The target was a thiol-disulfide isomerase-like thioredoxin from Burkholderiales: MTPSPSRVDASRRRWLLGLAAAAWAGTAGAQSVKAWPAQRGLPDLNLPLLGGGQFALKSQRGVPLLLNFWASWCEPCRDEMPSLELLAQRHAADGLQVLAVNYQEAERTVRRFVGDTGLSLPVALDLDGAATKAWTSRVFPSTVLVGRDGRPRLLVMGEADWSGPAARQWMDDLLKQRT

The starting design was a 68-residue minibinder: SAEEERQRRARRYLRQLAELASGLGNPSGDMRRYLEHLREVIEEAPADELAEIFEVFVAALRKEIAKL

Here is the predicted structure of the unmutated complex.
């Protein structure tokens, strides 16, 4: 009589069956990239910053901007943060601002996360989630590339390598736009 | 309409995959919380974004399976 598989073994078989179905349903990439959807319009952003002060999108005219929407419980968000910090460093001389917008977490939770991880990006607090809902479908991470004219240009859904060749192309395209 | 029915079917399919994945993974981990959040997103997302949500979901599953 063969022994029954353990609960752990059965869970792994269901995982593998689920992945096979998902892979068959379409080509999978690390992220989904699309032009800013016209139906989302031109949302505003006005949020408190971790550590004090306020971020206002309208104050950022002339500045290319990358808005990264995340939560501390989002493992893919955490995984991409080092490359996002490298992107910010690479393009500082181009005037790029990179803002990490936290979804619906208490300031204390976010402060602890920043202290534990050493995250170097400025952080805004979207306490009621309204900004994240206006700018994204609440898929984390989501990143919006905003031109110097304050218009969102590109929506990147899912984990990206921000130090890689795709991100370099996205930044080249963004930075070529004067206004 | 036929397009609306296809969209309802796609939404059900993504929901079923998300529930299956959360049952296969670590029930108390951040990945479980992430997948539960994705299930909520599927219920609210516009139909024209469901393919992108699916791709993000598959990428997360592939990464979790690679840890095995």

The site centred on target Trp73, Pro76, Val139 and Phe140, bordered by the charged Lys34, Arg40, Glu75, Arg78, Asp79, Arg138 and Glu159. Binder helix 2 lay against target Trp73 and Arg138, while helix 3 crossed target Val139 and Met157. Each variant was made from, and compared with, the best design so far, called the baseline. All structures and outcomes were computed predictions, and none was tested experimentally.

## Variant 1: positions 24 and 64

The binder substitutions were leucine 24 to tyrosine and glutamate 64 to phenylalanine. The leucine had grazed target Arg12, Trp15 and Leu16, and the glutamate had sat near the like-charged target Glu75. With both made, recognition was predicted to continue much as before, and the baseline was kept. The pose shifted, and neither ring found a lasting partner.

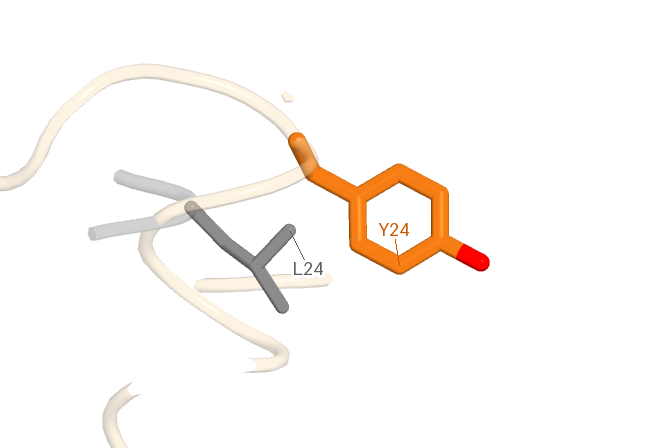
Leucine 24 to tyrosine is shown with the old binder laid onto the new pose, old side chain gray and new orange, with no target residue (blue in close-ups) near enough to draw. Only one of the repeated predictions is pictured each time, with dashes for its possible hydrogen bonds; the description keeps to bonds found in a majority of the models.

## Variant 2: positions 24 and 34

Leucine 24 to glutamate was paired with tyrosine 34 to isoleucine. The leucine was peripheral, whereas the tyrosine, in helix 2, had covered target Trp73, Cys74, Pro76 and Phe140 and hydrogen-bonded to the Phe140 backbone. The variant was predicted to bind far worse and was dropped. The glutamate made no stable contact, the isoleucine reached only target Trp73, and the shifted binder lost its salt bridge to target Arg78. Removing the ring and its hydroxyl probably contributed.

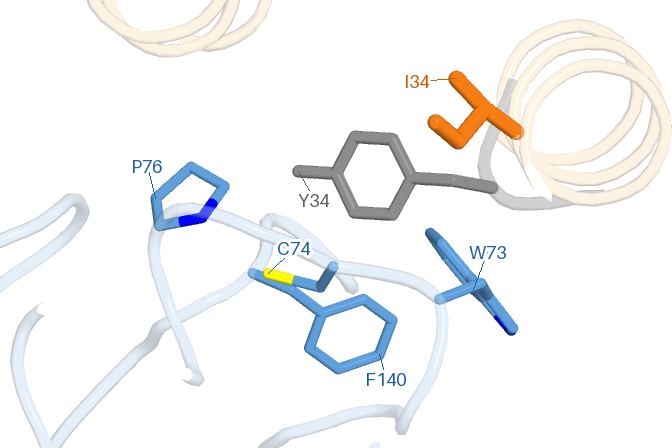
Tyrosine 34 to isoleucine is shown with target Trp73, Cys74, Pro76 and Phe140.

## Variant 3: positions 25 and 34

Glycine 25 to valine altered a binder loop with no steady target contact, and tyrosine 34 to valine removed the ring spanning target Trp73 and Phe140. Predicted binding after these substitutions was weaker, so the baseline stood. Binder Val25 stayed unengaged and Val34 touched only target Trp73, suggesting that a short, branched side chain could not cover this patch.

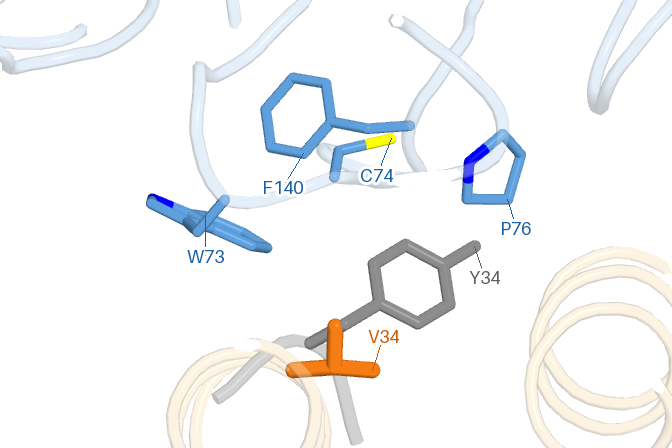
Tyrosine 34 to valine is shown with target Trp73, Cys74, Pro76 and Phe140.

## Variant 4: positions 23 and 24

Helix 1 received glycine 23 to tyrosine and leucine 24 to tyrosine. Only the leucine had touched the target, and lightly. The modelled interface was about as good as that of the baseline, which was retained. Binder Tyr24 rested against target Arg12 and Trp15, Tyr23 found no partner, and binder Ile65 left target Leu19. Packing in this outlying region appeared to matter little.

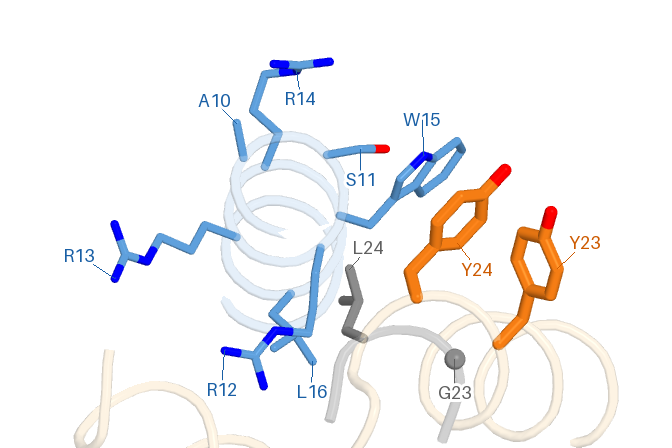
Leucine 24 to tyrosine and glycine 23 to tyrosine are shown with target Arg12, Trp15 and Leu16.

## Variant 5: positions 41 and 54

Valine 41 to arginine was combined with phenylalanine 54 to leucine. The valine had leaned on target Arg138, and the phenylalanine had brushed target Ala22. Against the baseline, predicted binding was roughly a tie, and neither was adopted. In a shifted pose, binder Arg41 hydrogen-bonded to the target Ser137 backbone and lay against the like-charged Arg138, while binder Leu54 made no stable contact. Gains and losses may have cancelled.

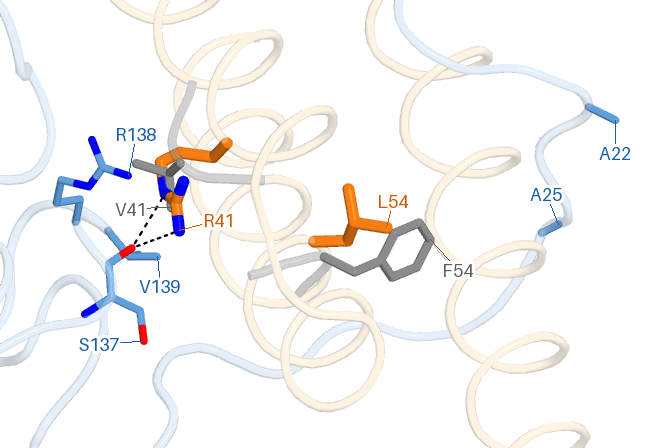
Valine 41 to arginine and phenylalanine 54 to leucine are shown with target Ala22, Ser137 and Arg138.

## Variant 6: positions 62 and 65

Helix 3 received arginine 62 to tyrosine and isoleucine 65 to serine. The arginine had skimmed target Ala23 and Ala28, and the isoleucine had met target Leu19. The expectation was that binding would be essentially unchanged, and the baseline stayed. The tyrosine settled on target Ala22 while the serine lost contact, apparently trading one minor interaction for another.

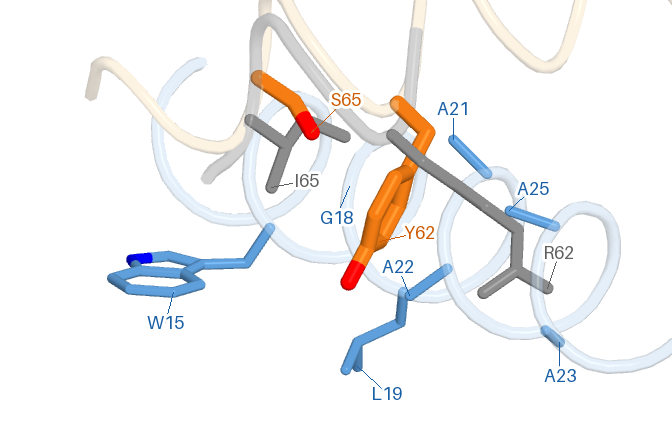
Arginine 62 to tyrosine and isoleucine 65 to serine are shown with target Leu19, Ala22 and Ala23.

## Variant 7: positions 31 and 64

Methionine 31 to asparagine and glutamate 64 to tyrosine changed two neighbours of target Glu75, one touching it and one sharing its charge. With both made, predicted recognition remained about the same, and neither was kept. The pose moved, the asparagine only grazed target Glu75, and the tyrosine had no regular partner. Neither original side chain seemed essential.

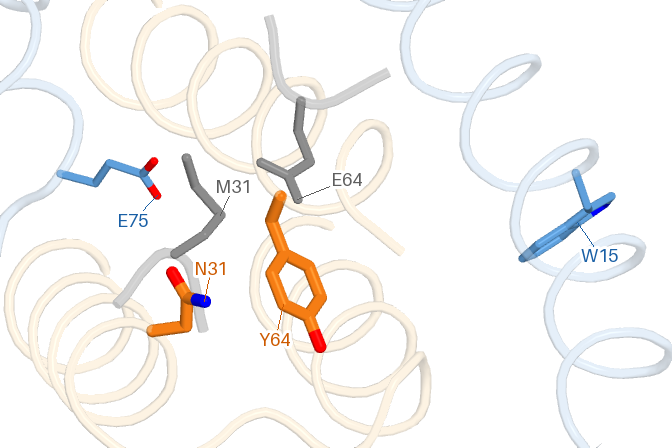
Methionine 31 to asparagine and glutamate 64 to tyrosine are shown with target Trp15 and Glu75.

## Variant 8: positions 14 and 41

Leucine 14 to valine was paired with valine 41 to lysine. The leucine, in helix 1, had no steady target contact, and the original valine had rested on target Arg138. The variant was predicted to bind far better and became the baseline.

Binder Val14 remained off the interface, and Lys41 lay against target Arg138 despite their like charges. The pose shifted, giving up contacts with target Tyr103 and Leu19. These contacts did not explain the gain. The binder may have seated better overall, but neither substitution could be credited alone.

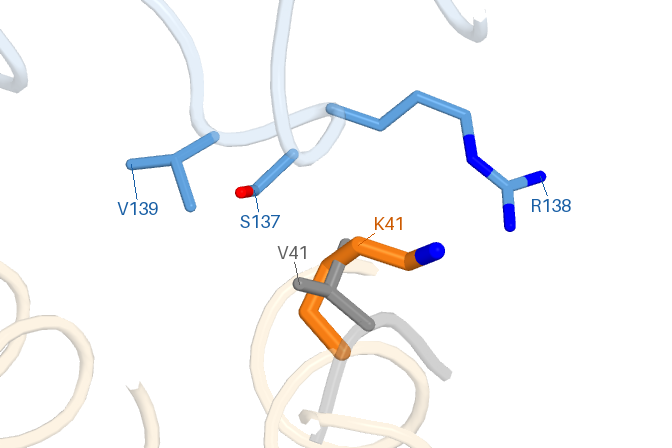
Valine 41 to lysine is shown with target Ser137, Arg138 and Val139.

## Variant 9: positions 49 and 64

The substitutions were glutamate 49 to arginine and glutamate 64 to glutamine. The first glutamate had formed a salt bridge with target Arg40 and a hydrogen bond with Ser137, and the second had sat by target Glu75 and Asp79. Predicted binding afterwards was about the same, leaving the baseline in place. The arginine lost both bonds and approached the like-charged target Lys34, while the glutamine hydrogen-bonded to target Asp79. Relief of one repulsion may have offset the cost at position 49.

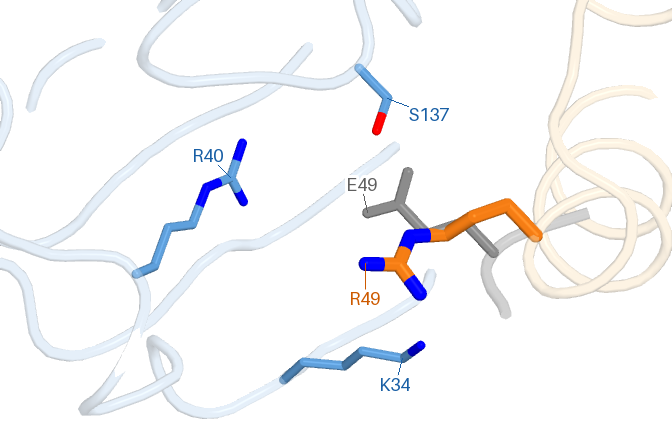
Glutamate 49 to arginine is shown with target Lys34, Arg40 and Ser137.

## Variant 10: positions 49 and 57

Glutamate 49 to methionine replaced the partner of target Arg40 and Ser137, and phenylalanine 57 to arginine replaced a ring lying on target Val139. The interface was predicted to be far worse than that of the baseline, and the variant was discarded. No reliable pose emerged, so new contacts could not be assigned. Because variant 9 had tolerated losing binder Glu49, placing a charge at hydrophobic position 57 was the likelier cause.

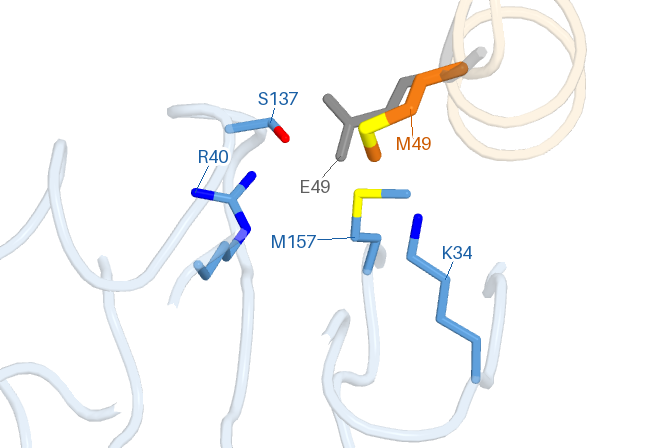
Glutamate 49 to methionine is shown laid onto the earlier pose, with target Lys34, Arg40, Ser137 and Met157.

## Variant 11: positions 52 and 57

Glutamate 52 to glutamine accompanied phenylalanine 57 to leucine. The glutamate had formed a salt bridge with target Lys34 and a hydrogen bond with Ser32, and the phenylalanine had touched target Val139. In predicted binding, the advantage went to the baseline, which was kept. The pose shifted, the glutamine retained its packing but neither bond, and the leucine no longer held target Val139. Either loss could have accounted for the decline.

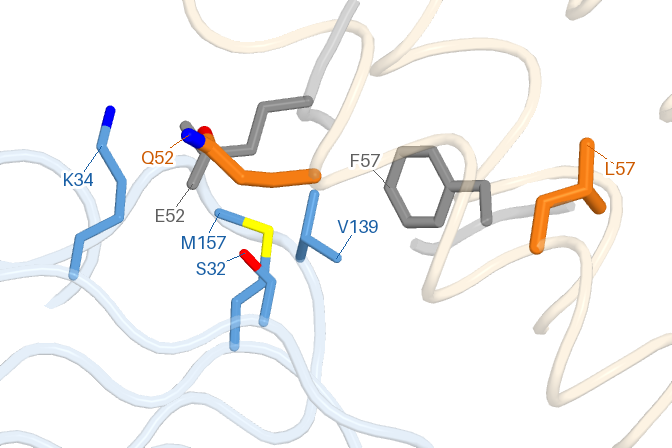
Glutamate 52 to glutamine and phenylalanine 57 to leucine are shown with target Ser32, Lys34, Val139 and Met157.

## Variant 12: positions 53 and 64

Isoleucine 53 to valine shortened a side chain on target Val139, and glutamate 64 to lysine reversed a charge beside target Glu75 and Asp79. The pair was expected to leave binding largely unchanged and was not carried forward. The valine kept its contact. The new lysine formed a salt bridge with target Glu75 as binder Lys67 lost its own, so one ion pair probably just replaced another.

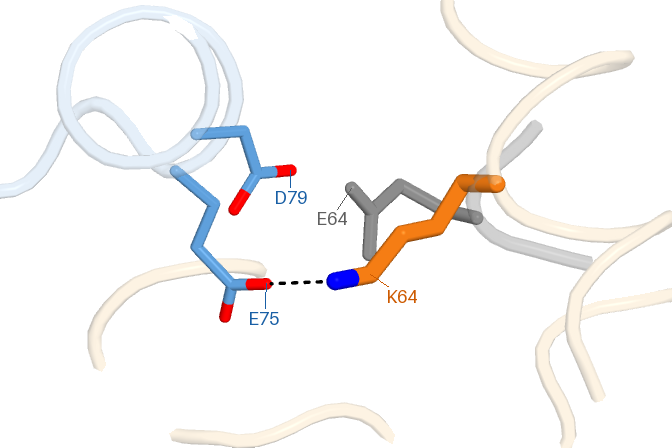
Glutamate 64 to lysine is shown with target Glu75 and Asp79.

## Variant 13: positions 38 and 46

Leucine 38 to glutamine, in helix 2, was combined with proline 46 to lysine, in the following loop. Neither original residue had consistently touched the target. With both made, recognition was predicted to improve, and this variant became the baseline.

The new side chains also lacked steady target contacts. However, binder Lys41 gained packing and a backbone hydrogen bond with target Ser137, while binder Glu52 lost its packing against target Lys34 but kept the salt bridge. An indirect adjustment of helix 2 was plausible, although the two substitutions were not separated.

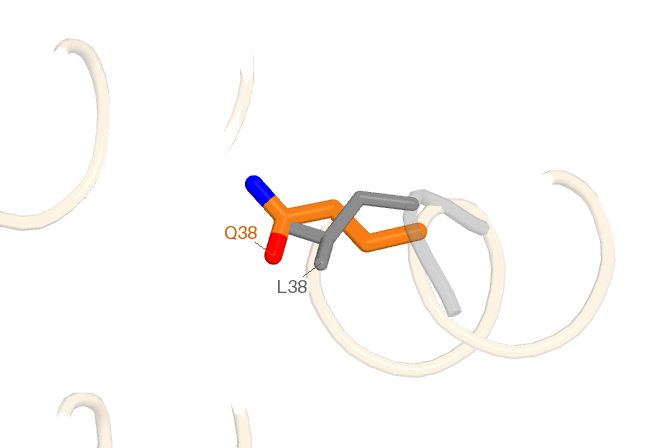
Leucine 38 to glutamine is shown, with no target residue near enough to draw.

## Variant 14: positions 62 and 63

Arginine 62 to valine was paired with lysine 63 to histidine. The arginine had no stable target partner, and the lysine had formed a salt bridge with target Glu159. The variant was predicted to bind far worse and was set aside. The valine stayed free, the histidine hydrogen-bonded to target Asp79, and the shifted binder lost hydrogen bonds to the target Ser137 backbone and Ser32. A shorter, mostly neutral histidine probably could not replace the lysine's ion pair.

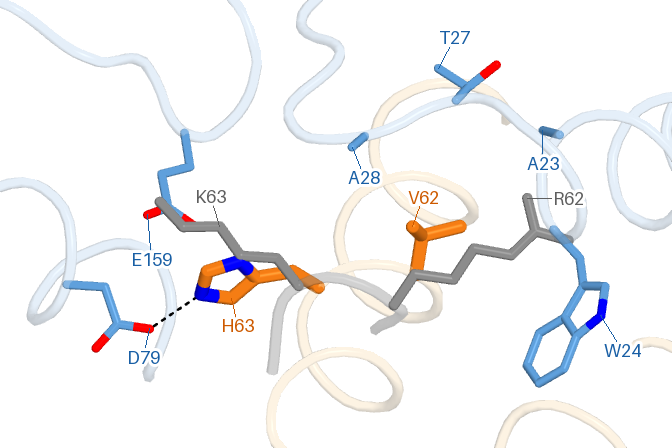
Arginine 62 to valine and lysine 63 to histidine are shown near target Ala28, Asp79 and Glu159, with the old binder laid onto the new pose.

## Variant 15: positions 34 and 37

Helix 2 received tyrosine 34 to leucine and histidine 37 to phenylalanine. The tyrosine had covered target Trp73, Cys74 and Pro76. The histidine had touched target Trp73 and Phe140 and hydrogen-bonded to the Arg138 backbone. Predicted binding afterwards was far weaker, and the baseline stood. The leucine lost target Cys74, the phenylalanine packed more widely but could not form the hydrogen bond, and binder Lys41 released target Ser137. Added hydrophobic contact apparently did not compensate.

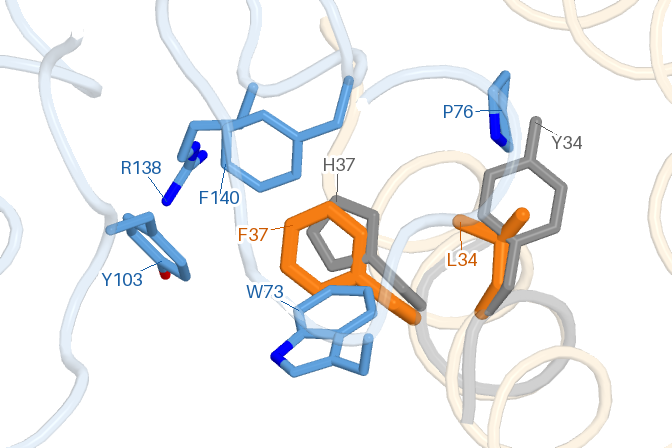
Histidine 37 to phenylalanine and tyrosine 34 to leucine are shown near target Trp73, Pro76, Arg138 and Phe140, with the old binder laid onto the new pose.

## Variant 16: positions 33 and 44

Arginine 33 to tyrosine changed a residue lying on target Trp73, and glutamate 44 to leucine replaced the salt-bridge partner of target Arg138. The computed interface was far poorer than that of the baseline, so neither was kept. In a shifted pose, the tyrosine still met target Trp73, but the leucine found no partner. Losing the salt bridge was a likely cause, perhaps aggravated by the positive binder Lys41 nearby.

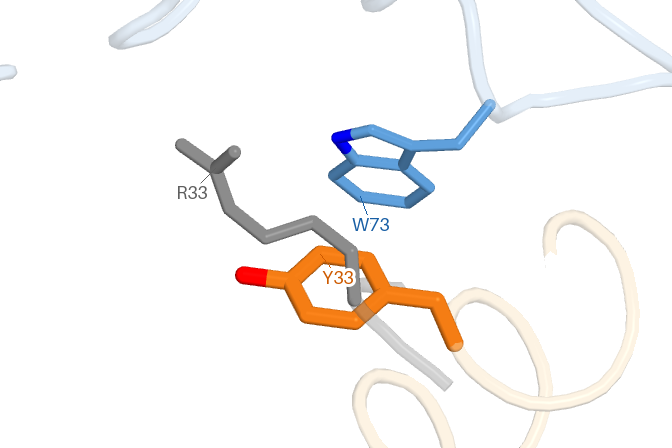
Arginine 33 to tyrosine is shown with target Trp73.

## Variant 17: positions 63 and 64

Lysine 63 to arginine and glutamate 64 to aspartate preserved both charges. The lysine had paired with target Glu159, and the glutamate had rested against target Glu75. The predicted advantage went to the baseline by a wide margin, and it was retained. The arginine bridged target Asp79 and Glu159, the aspartate stayed near target Glu75 without packing on it, and the pose shifted. These contacts did not readily explain so large a loss.

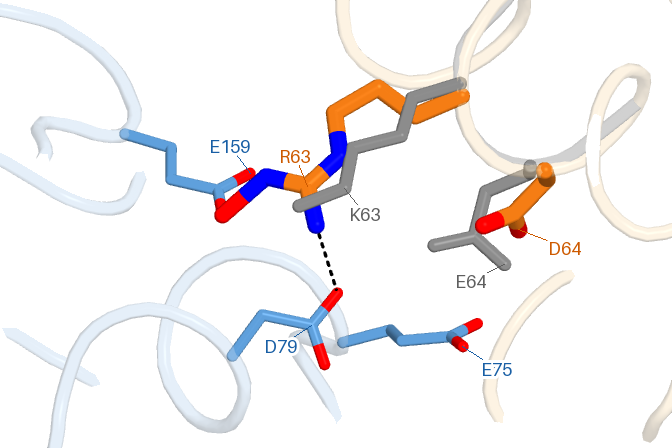
Lysine 63 to arginine and glutamate 64 to aspartate are shown near target Glu75, Asp79 and Glu159, with the old binder laid onto the new pose.

## Final design and target preferences

The best design overall was variant 13: SAEEERQRRARRYVRQLAELASGLGNPSGDMRRYLEHQREKIEEAKADELAEIFEVFVAALRKEIAKL

It carried leucine 14 to valine, leucine 38 to glutamine, valine 41 to lysine and proline 46 to lysine. It was predicted to bind far better than the start, with a confidently modelled interface.

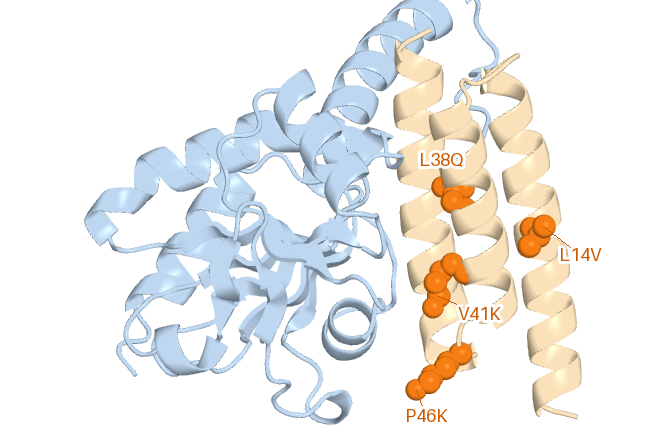
The final complex is shown with the target pale blue, the binder pale orange and the side chains that differ from the start as orange spheres.

On binder helix 2, the predictions favored an aromatic Tyr34 over target Trp73 and Pro76, and a hydrogen-bonding His37 at the target Arg138 backbone. They also favored binder Lys41 reaching target Ser137, with an acidic binder Glu44 pairing with target Arg138. On helix 3, the preferred residues were an acidic Glu52 facing target Lys34, a large hydrophobic Phe57 on target Val139, and binder Lys63 facing target Glu159. Because substitutions came in pairs, these assignments remained inferences.

The predictions disfavored variants with an aliphatic residue at binder position 34, phenylalanine at 37, a neutral residue at 44 or 52, or a replacement at 57 or 63, even a conservative one. Extra packing near the target's N-terminus brought no evident benefit, nor did removing the negative charge at binder position 64. Both improvements included substitutions without steady target contact, suggesting that residues which position the helices also deserve attention.